Target, a bacterial PIN domain-containing protein: MNEVVIDTNVLLVADGAHDEVSPQCVTACVERLQEATRQRVVVVDDRYRLVSEYLNKLDTKRGKGAGVVFLKWLLQNQANRRHVHCIPVTERQPDSFDEFPSATLEPQFDPADRKFAAVANAHPAKPPIWQAADCKWLDWWQALADAGIRVEFLCPNDVCVFYQNKFPGRSVPALP

Starting nanobody, numbered sequentially along the chain: EVQLVESGGGLVQAGGSLRLSCVASGIIISDSVLAWYRQPPGNERDWVATINGDRTYYADSVKGRFTVSRDNAKNTLYLQMNSLEPEDTATYYCWDWFERIWGQGTLVTVSS

Nothing here is measured; all structures and effects on binding are computed predictions.

## Step 1: W97N

In the binder's CDR3, Trp97 lies against target Val44, Asp46, Tyr48, Gln78 and Cys86 and hydrogen-bonds to the Asp46 backbone. For the W97N variant, we expect binding on par with that of the starting sequence, which remains the working design. Asn97 retains only the backbone bond and the Tyr48 contact, suggesting that these matter more than the rest of the indole's packing.

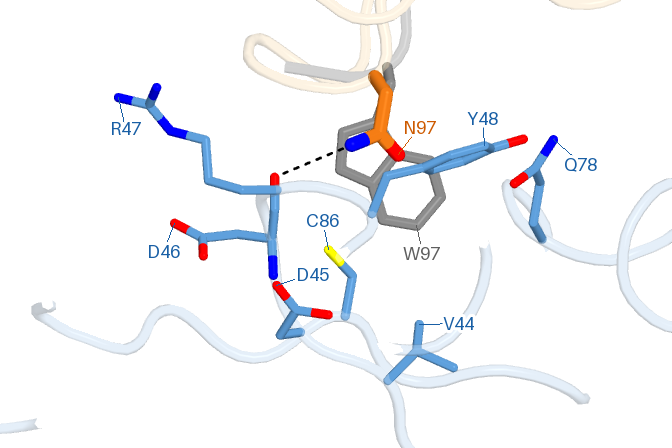
W97N near target Asp46, Tyr48 and Gln78, with the old side chain gray, the new one orange and target residues blue. Dashes in these pictures mark polar contacts in a single prediction; a bond that most other predictions lack is treated as absent in the text.

## Step 2: V33S, Y57Q, F98Y

Binder Val33 (CDR1) touches target Tyr48, Tyr57 (CDR2) meets target Leu55 and Asn56, and Phe98 (CDR3) rests on target Asp46 and Arg47. Where V33S, Y57Q and F98Y are made, predicted affinity falls sharply, and no reliable complex emerges. All three replacements are more polar and may weaken packing, but their effects cannot be separated.

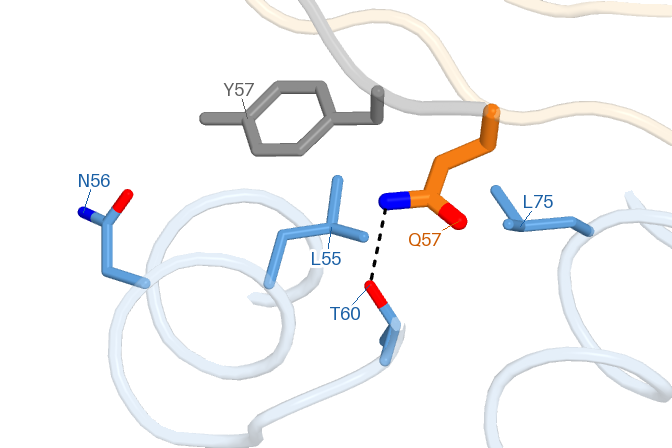
Y57Q beside target Leu55, Asn56, Thr60 and Leu75.

## Step 3: V33A, F98D, R100L

Binder Val33 and Phe98 change again, along with CDR3 Arg100, which hydrogen-bonds to the backbone of target Gln78. Modelled binding after V33A, F98D and R100L deteriorates greatly. The binder's placement is uncertain, though lost packing, a lost hydrogen bond and a carboxylate near target Asp46 could each contribute.

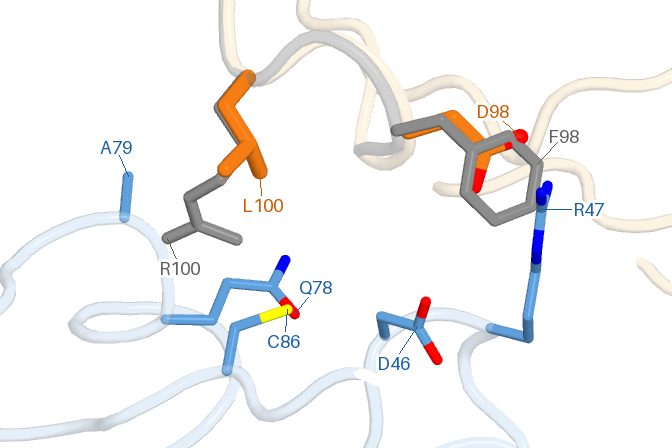
R100L and F98D laid onto the earlier pose, near target Asp46, Arg47 and Gln78.

## Step 4: V33I, R55K, R100K

These conservative mutations affect binder Val33, Arg100 and CDR2 Arg55, which touches and hydrogen-bonds to target Asn56. For this variant, we expect weaker binding than the working design's. Ile33 reaches target Arg47 as well as Tyr48, but Lys55 has no stable partner, and Lys100 trades the bond to target Gln78 for contact with Cys86. Binder Phe98 also leaves target Asp46. In this pose, the shorter lysines may be unable to reproduce the arginines' hydrogen bonds.

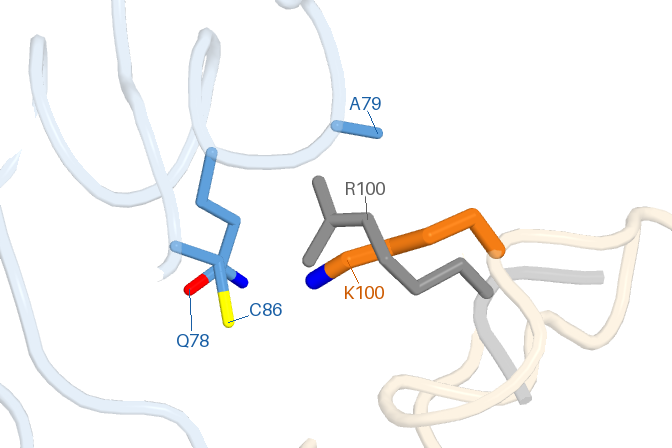
R100K with target Gln78, Ala79 and Cys86.

## Step 5: W95L, W97H

In CDR3, Trp95 covers target Gln78 and Ala79, while Trp97 occupies the patch around target Tyr48. With W95L and W97H, computed affinity drops steeply, leaving no dependable binding geometry. Because position 97 tolerates asparagine, the loss of Trp95 is a plausible cause, although histidine or the removal of both indoles could also be responsible.

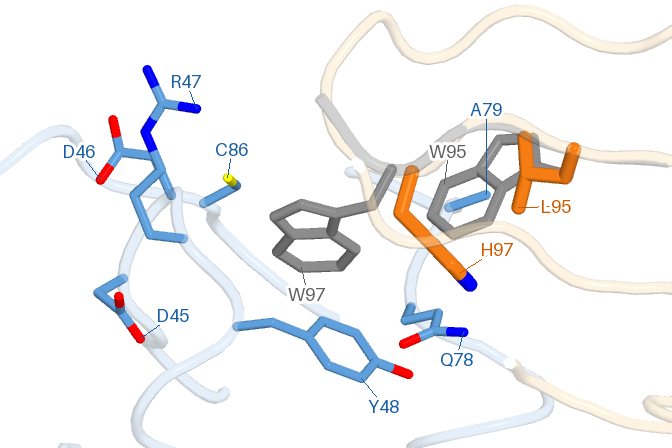
W97H and W95L laid onto the earlier pose, near target Tyr48, Gln78 and Ala79.

## Step 6: T50F, R100K

CDR2 Thr50 sits against target Tyr48, and binder Arg100 bonds to target Gln78. Predicted binding after T50F and R100K becomes much weaker, and the complex cannot be modelled with confidence. A phenyl ring may be too large for the threonine's space, but R100K, also present in step 4, may share the cost.

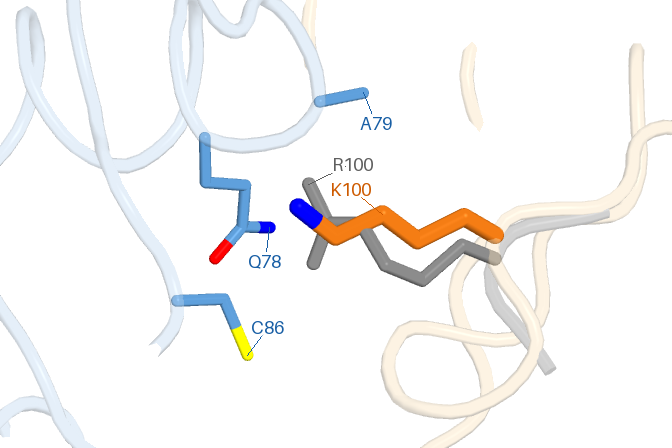
R100K laid onto the earlier pose, with target Gln78, Ala79 and Cys86.

## Step 7: F98L

Binder Phe98 contacts target Asp46 and Arg47. For the F98L variant, we expect stronger binding, and it becomes the working design. Leu98 touches only Asp46, while neighbouring Trp97 gains a hydrogen bond to the backbone of target Asp45. The smaller side chain may let CDR3 settle more easily against this target loop.

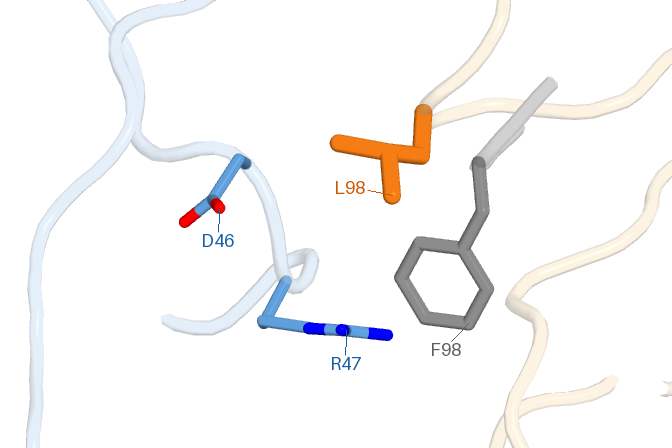
F98L beside target Asp46 and Arg47.

## Step 8: W97F, L98W, R100S

Binder Trp97 now bonds to the backbone of target Asp45 and Asp46, with Leu98 alongside. Binder Arg100 bonds to target Gln78 and lies against the like-charged Arg81. Where W97F, L98W and R100S are made, predicted affinity declines greatly.

Phe97 still meets target Asp46, Tyr48 and Cys86, and Trp98 extends to target Cys86 and Pro88, but Ser100 only grazes target Ala79. The hydrogen bonds from positions 97 and 100 are gone, and added aromatic packing apparently cannot compensate. Unlike tryptophan and asparagine, phenylalanine has no side-chain donor.

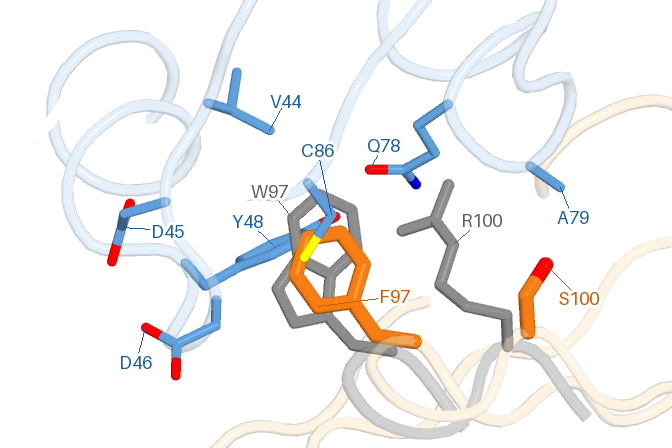
W97F and R100S among target Asp46, Tyr48, Gln78, Ala79 and Cys86.

## Step 9: D31T, Y57D

CDR1 Asp31 hydrogen-bonds through its backbone to target Arg47. Binder Tyr57 rests on target Ser52 and Leu55 and bonds to Asn56. Modelled binding after D31T and Y57D improves greatly, and both mutations are carried forward.

The new residues' contacts do not explain this: Thr31 has no persistent partner, and Asp57 only brushes target Leu55 and Thr60. The benefit may be indirect. Binder Arg55 gains packing and a hydrogen bond with target Leu55, the backbone of framework Trp47 bonds to target Gln76, and Arg100 escapes the charge of target Arg81. Hydrogen bonds from binder Thr50 to target Tyr48 and from Trp97 to target Asp45 are lost.

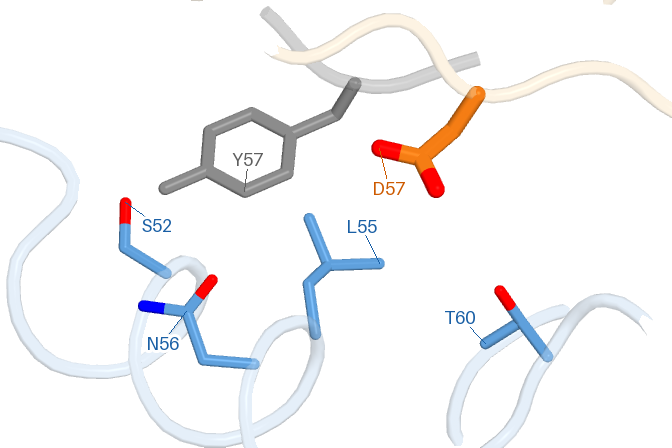
Y57D with target Ser52, Leu55, Asn56 and Thr60.

## Step 10: R55N, R100E

Binder Arg55 hydrogen-bonds to target Leu55 and Asn56, while Arg100 bonds to target Gln78 and touches Cys86. For the R55N and R100E variant, we expect far weaker binding than the working design's. No trustworthy pose is available, but asparagine may lack the necessary reach, and a glutamate side chain cannot donate a hydrogen bond to a backbone carbonyl.

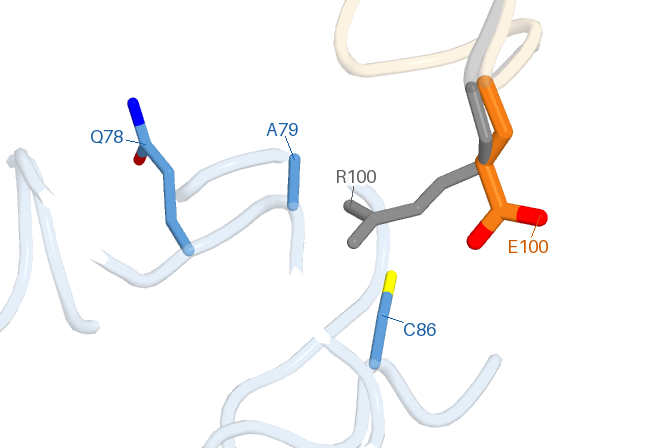
R100E laid onto the earlier pose, near target Gln78, Ala79 and Cys86.

## Step 11: V33M, R55K, D57L

Binder Val33 touches target Tyr48, Arg55 engages target Leu55 and Asn56, and Asp57 makes only marginal contact. With V33M, R55K and D57L, predicted affinity climbs, and this variant becomes the working design.

The binder shifts on the target. Met33 now meets target Val51 and Ser52, and Leu57 nestles among target Leu55, Thr60, Leu71 and Lys72. Lys55 lies along target Leu55 and Asn56, bonding to the backbone of Asn56 and Leu58. Binder Trp47 adds packing on target Lys72 and Gln76, and the backbone of binder Thr56 bonds to target Thr60, while some contacts with target Val44, Gln78 and Ala79 lapse. Filling a largely nonpolar site probably helps, and the shift may explain why Lys55 finds partners it lacks in step 4.

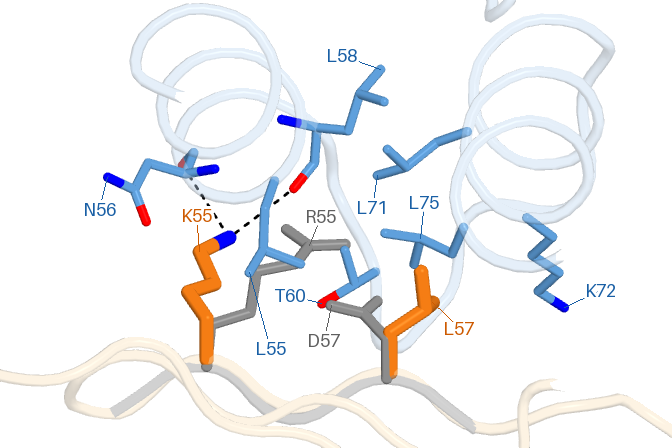
R55K and D57L, with the old binder laid onto the new pose, near target Leu55, Asn56, Leu58, Thr60 and Leu71.

## Step 12: L57D

This mutation returns aspartate to binder position 57, where leucine contacts target Leu55, Thr60, Leu71 and Lys72. Computed binding after L57D deteriorates greatly. Asp57 offers just a hydrogen bond to Thr60, and binder Met33, Lys55 and Trp97 rearrange their contacts. The single change shows that leucine matters in this background, probably through hydrophobic packing. The gain in step 9 may therefore reflect tyrosine's removal, D31T or the earlier pose more than any preference for an acid.

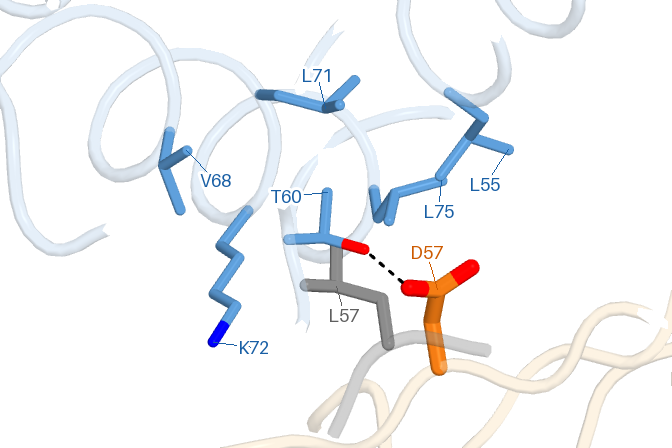
L57D among target Leu55, Thr60, Leu71 and Lys72.

## Step 13: L57I

Binder Leu57, in the same site, is exchanged for its isomer. For the L57I variant, we expect binding comparable to the working design's, and leucine stays. Ile57 keeps the same partners and adds target Leu75, suggesting that the site accepts either branching pattern at this size.

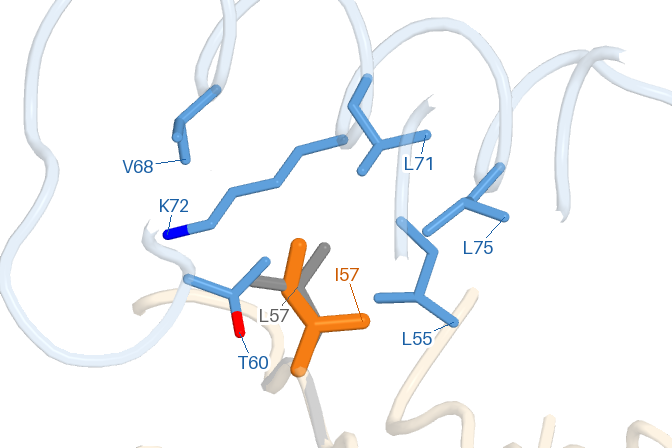
L57I among target Leu55, Thr60, Leu71, Lys72 and Leu75.

## Step 14: N52D, K55H, L57V

In CDR2, Asn52 hydrogen-bonds to target Ser52, Lys55 bonds to the target backbone, and Leu57 fills the nonpolar site. Where N52D, K55H and L57V are made, predicted affinity falls steeply, and the binder has no convincing placement. The new charge and shorter side chains may disturb several neighbouring contacts at once.

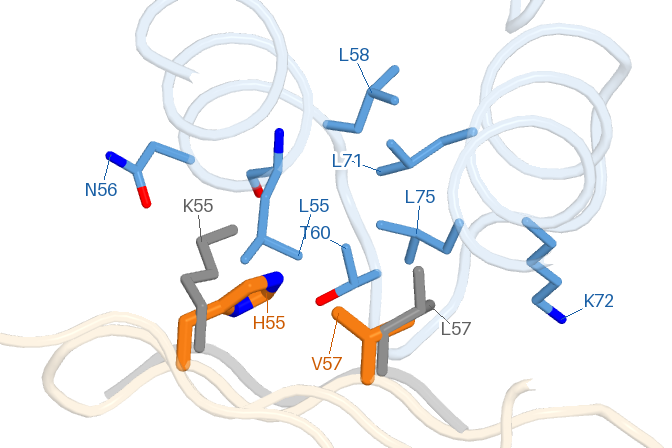
L57V and K55H laid onto the earlier pose, near target Leu55, Asn56, Leu58 and Leu71.

## Step 15: L57Y, R100Y

Binder Leu57 reaches target Leu55 and Leu71, and Arg100 now rests on target Tyr48 and Cys86. Modelled binding after L57Y and R100Y is much poorer. Rigid rings may fit badly at either position, but no reliable structure is available to show this.

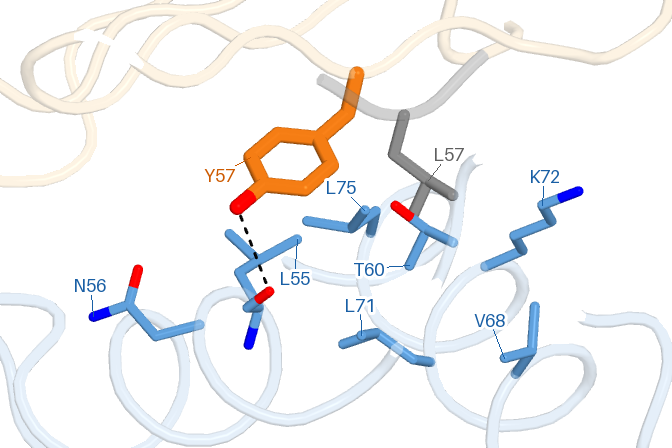
L57Y with target Leu55, Thr60, Leu71 and Lys72.

## Step 16: L57Y, L98R

Tyrosine again replaces binder Leu57, paired with a mutation of Leu98, which now touches target Arg47. For the L57Y and L98R variant, we expect far weaker binding than the working design's. Tyr57 contacts target Leu55 and Thr60 and bonds to the Leu55 backbone, but loses Leu71 and Lys72. Binder Lys55 releases target Asn56, and Arg98 sits against target Arg47. Poor ring fit and charge repulsion are both plausible causes.

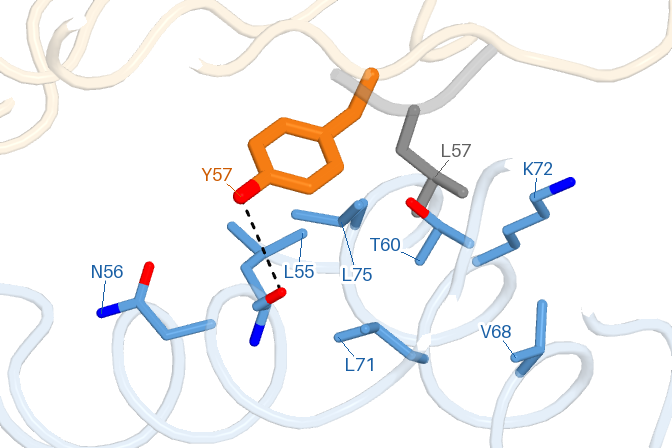
L57Y beside target Leu55, Asn56, Thr60 and Leu71.

## Step 17: L57V, L98D

The same two binder leucines change, one in the nonpolar site and one beside target Arg47. With L57V and L98D, predicted affinity declines. Val57 retains target Leu55, Thr60 and Lys72 but misses Leu71. Asp98 bonds to target Arg47 through its backbone without forming a salt bridge, and binder Arg100 loses target Cys86. Reduced packing probably accounts for the loss, though neither mutation is tested alone.

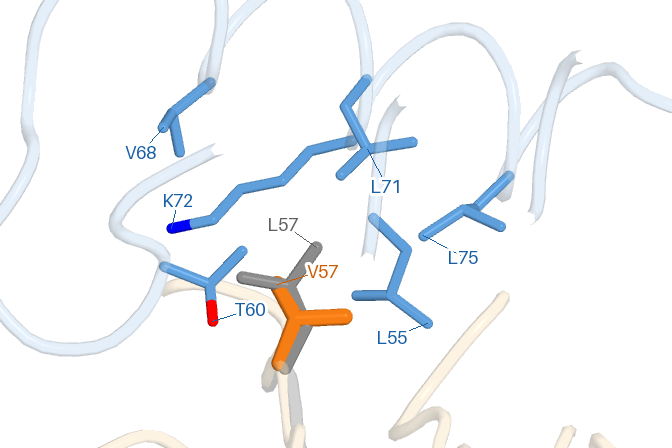
L57V among target Leu55, Thr60, Leu71 and Lys72.

## Final design

The best design overall comes from step 11: EVQLVESGGGLVQAGGSLRLSCVASGIIISTSMLAWYRQPPGNERDWVATINGDKTLYADSVKGRFTVSRDNAKNTLYLQMNSLEPEDTATYYCWDWLERIWGQGTLVTVSS

It carries D31T, V33M, R55K, Y57L and F98L. Its interface is modelled with confidence, and it is predicted to bind far more strongly than the starting nanobody.

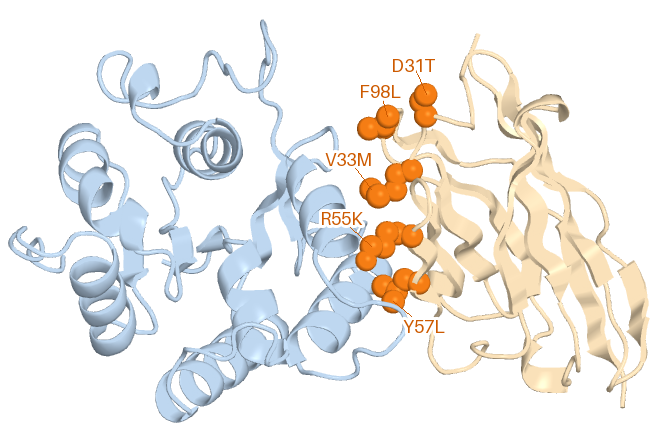
The whole final complex, with the target pale blue, the binder pale orange and side chains that differ from the start as orange spheres.

## What this target wants from a binder

The predictions most clearly favor leucine or isoleucine at binder position 57, against target Leu55, Thr60, Leu71 and Lys72. In the final background, aspartate is strongly disfavored there, and variants containing tyrosine or valine also fare worse, though always alongside other mutations. Nearby, the favored arrangement has a long, positive hydrogen-bond donor at position 55, Asn52 bonded to target Ser52, and Met33 against target Val51 and Ser52.

In CDR3, the predictions favor leucine over phenylalanine at position 98. Evidence from combined mutations also supports keeping Trp95 and Arg100, avoiding charge at 98, and avoiding bulk at CDR2 position 50. Position 97 accepts tryptophan or asparagine in the starting pose, and both can donate a hydrogen bond.

The framework completes the modelled interface, with binder Tyr37, Arg45, Asp46 and Trp47 engaging the target helix at Lys72, Leu75 and Gln76, and binder Asp60 forming a salt bridge with target Lys72. These positions are untested, but every favored design retains them.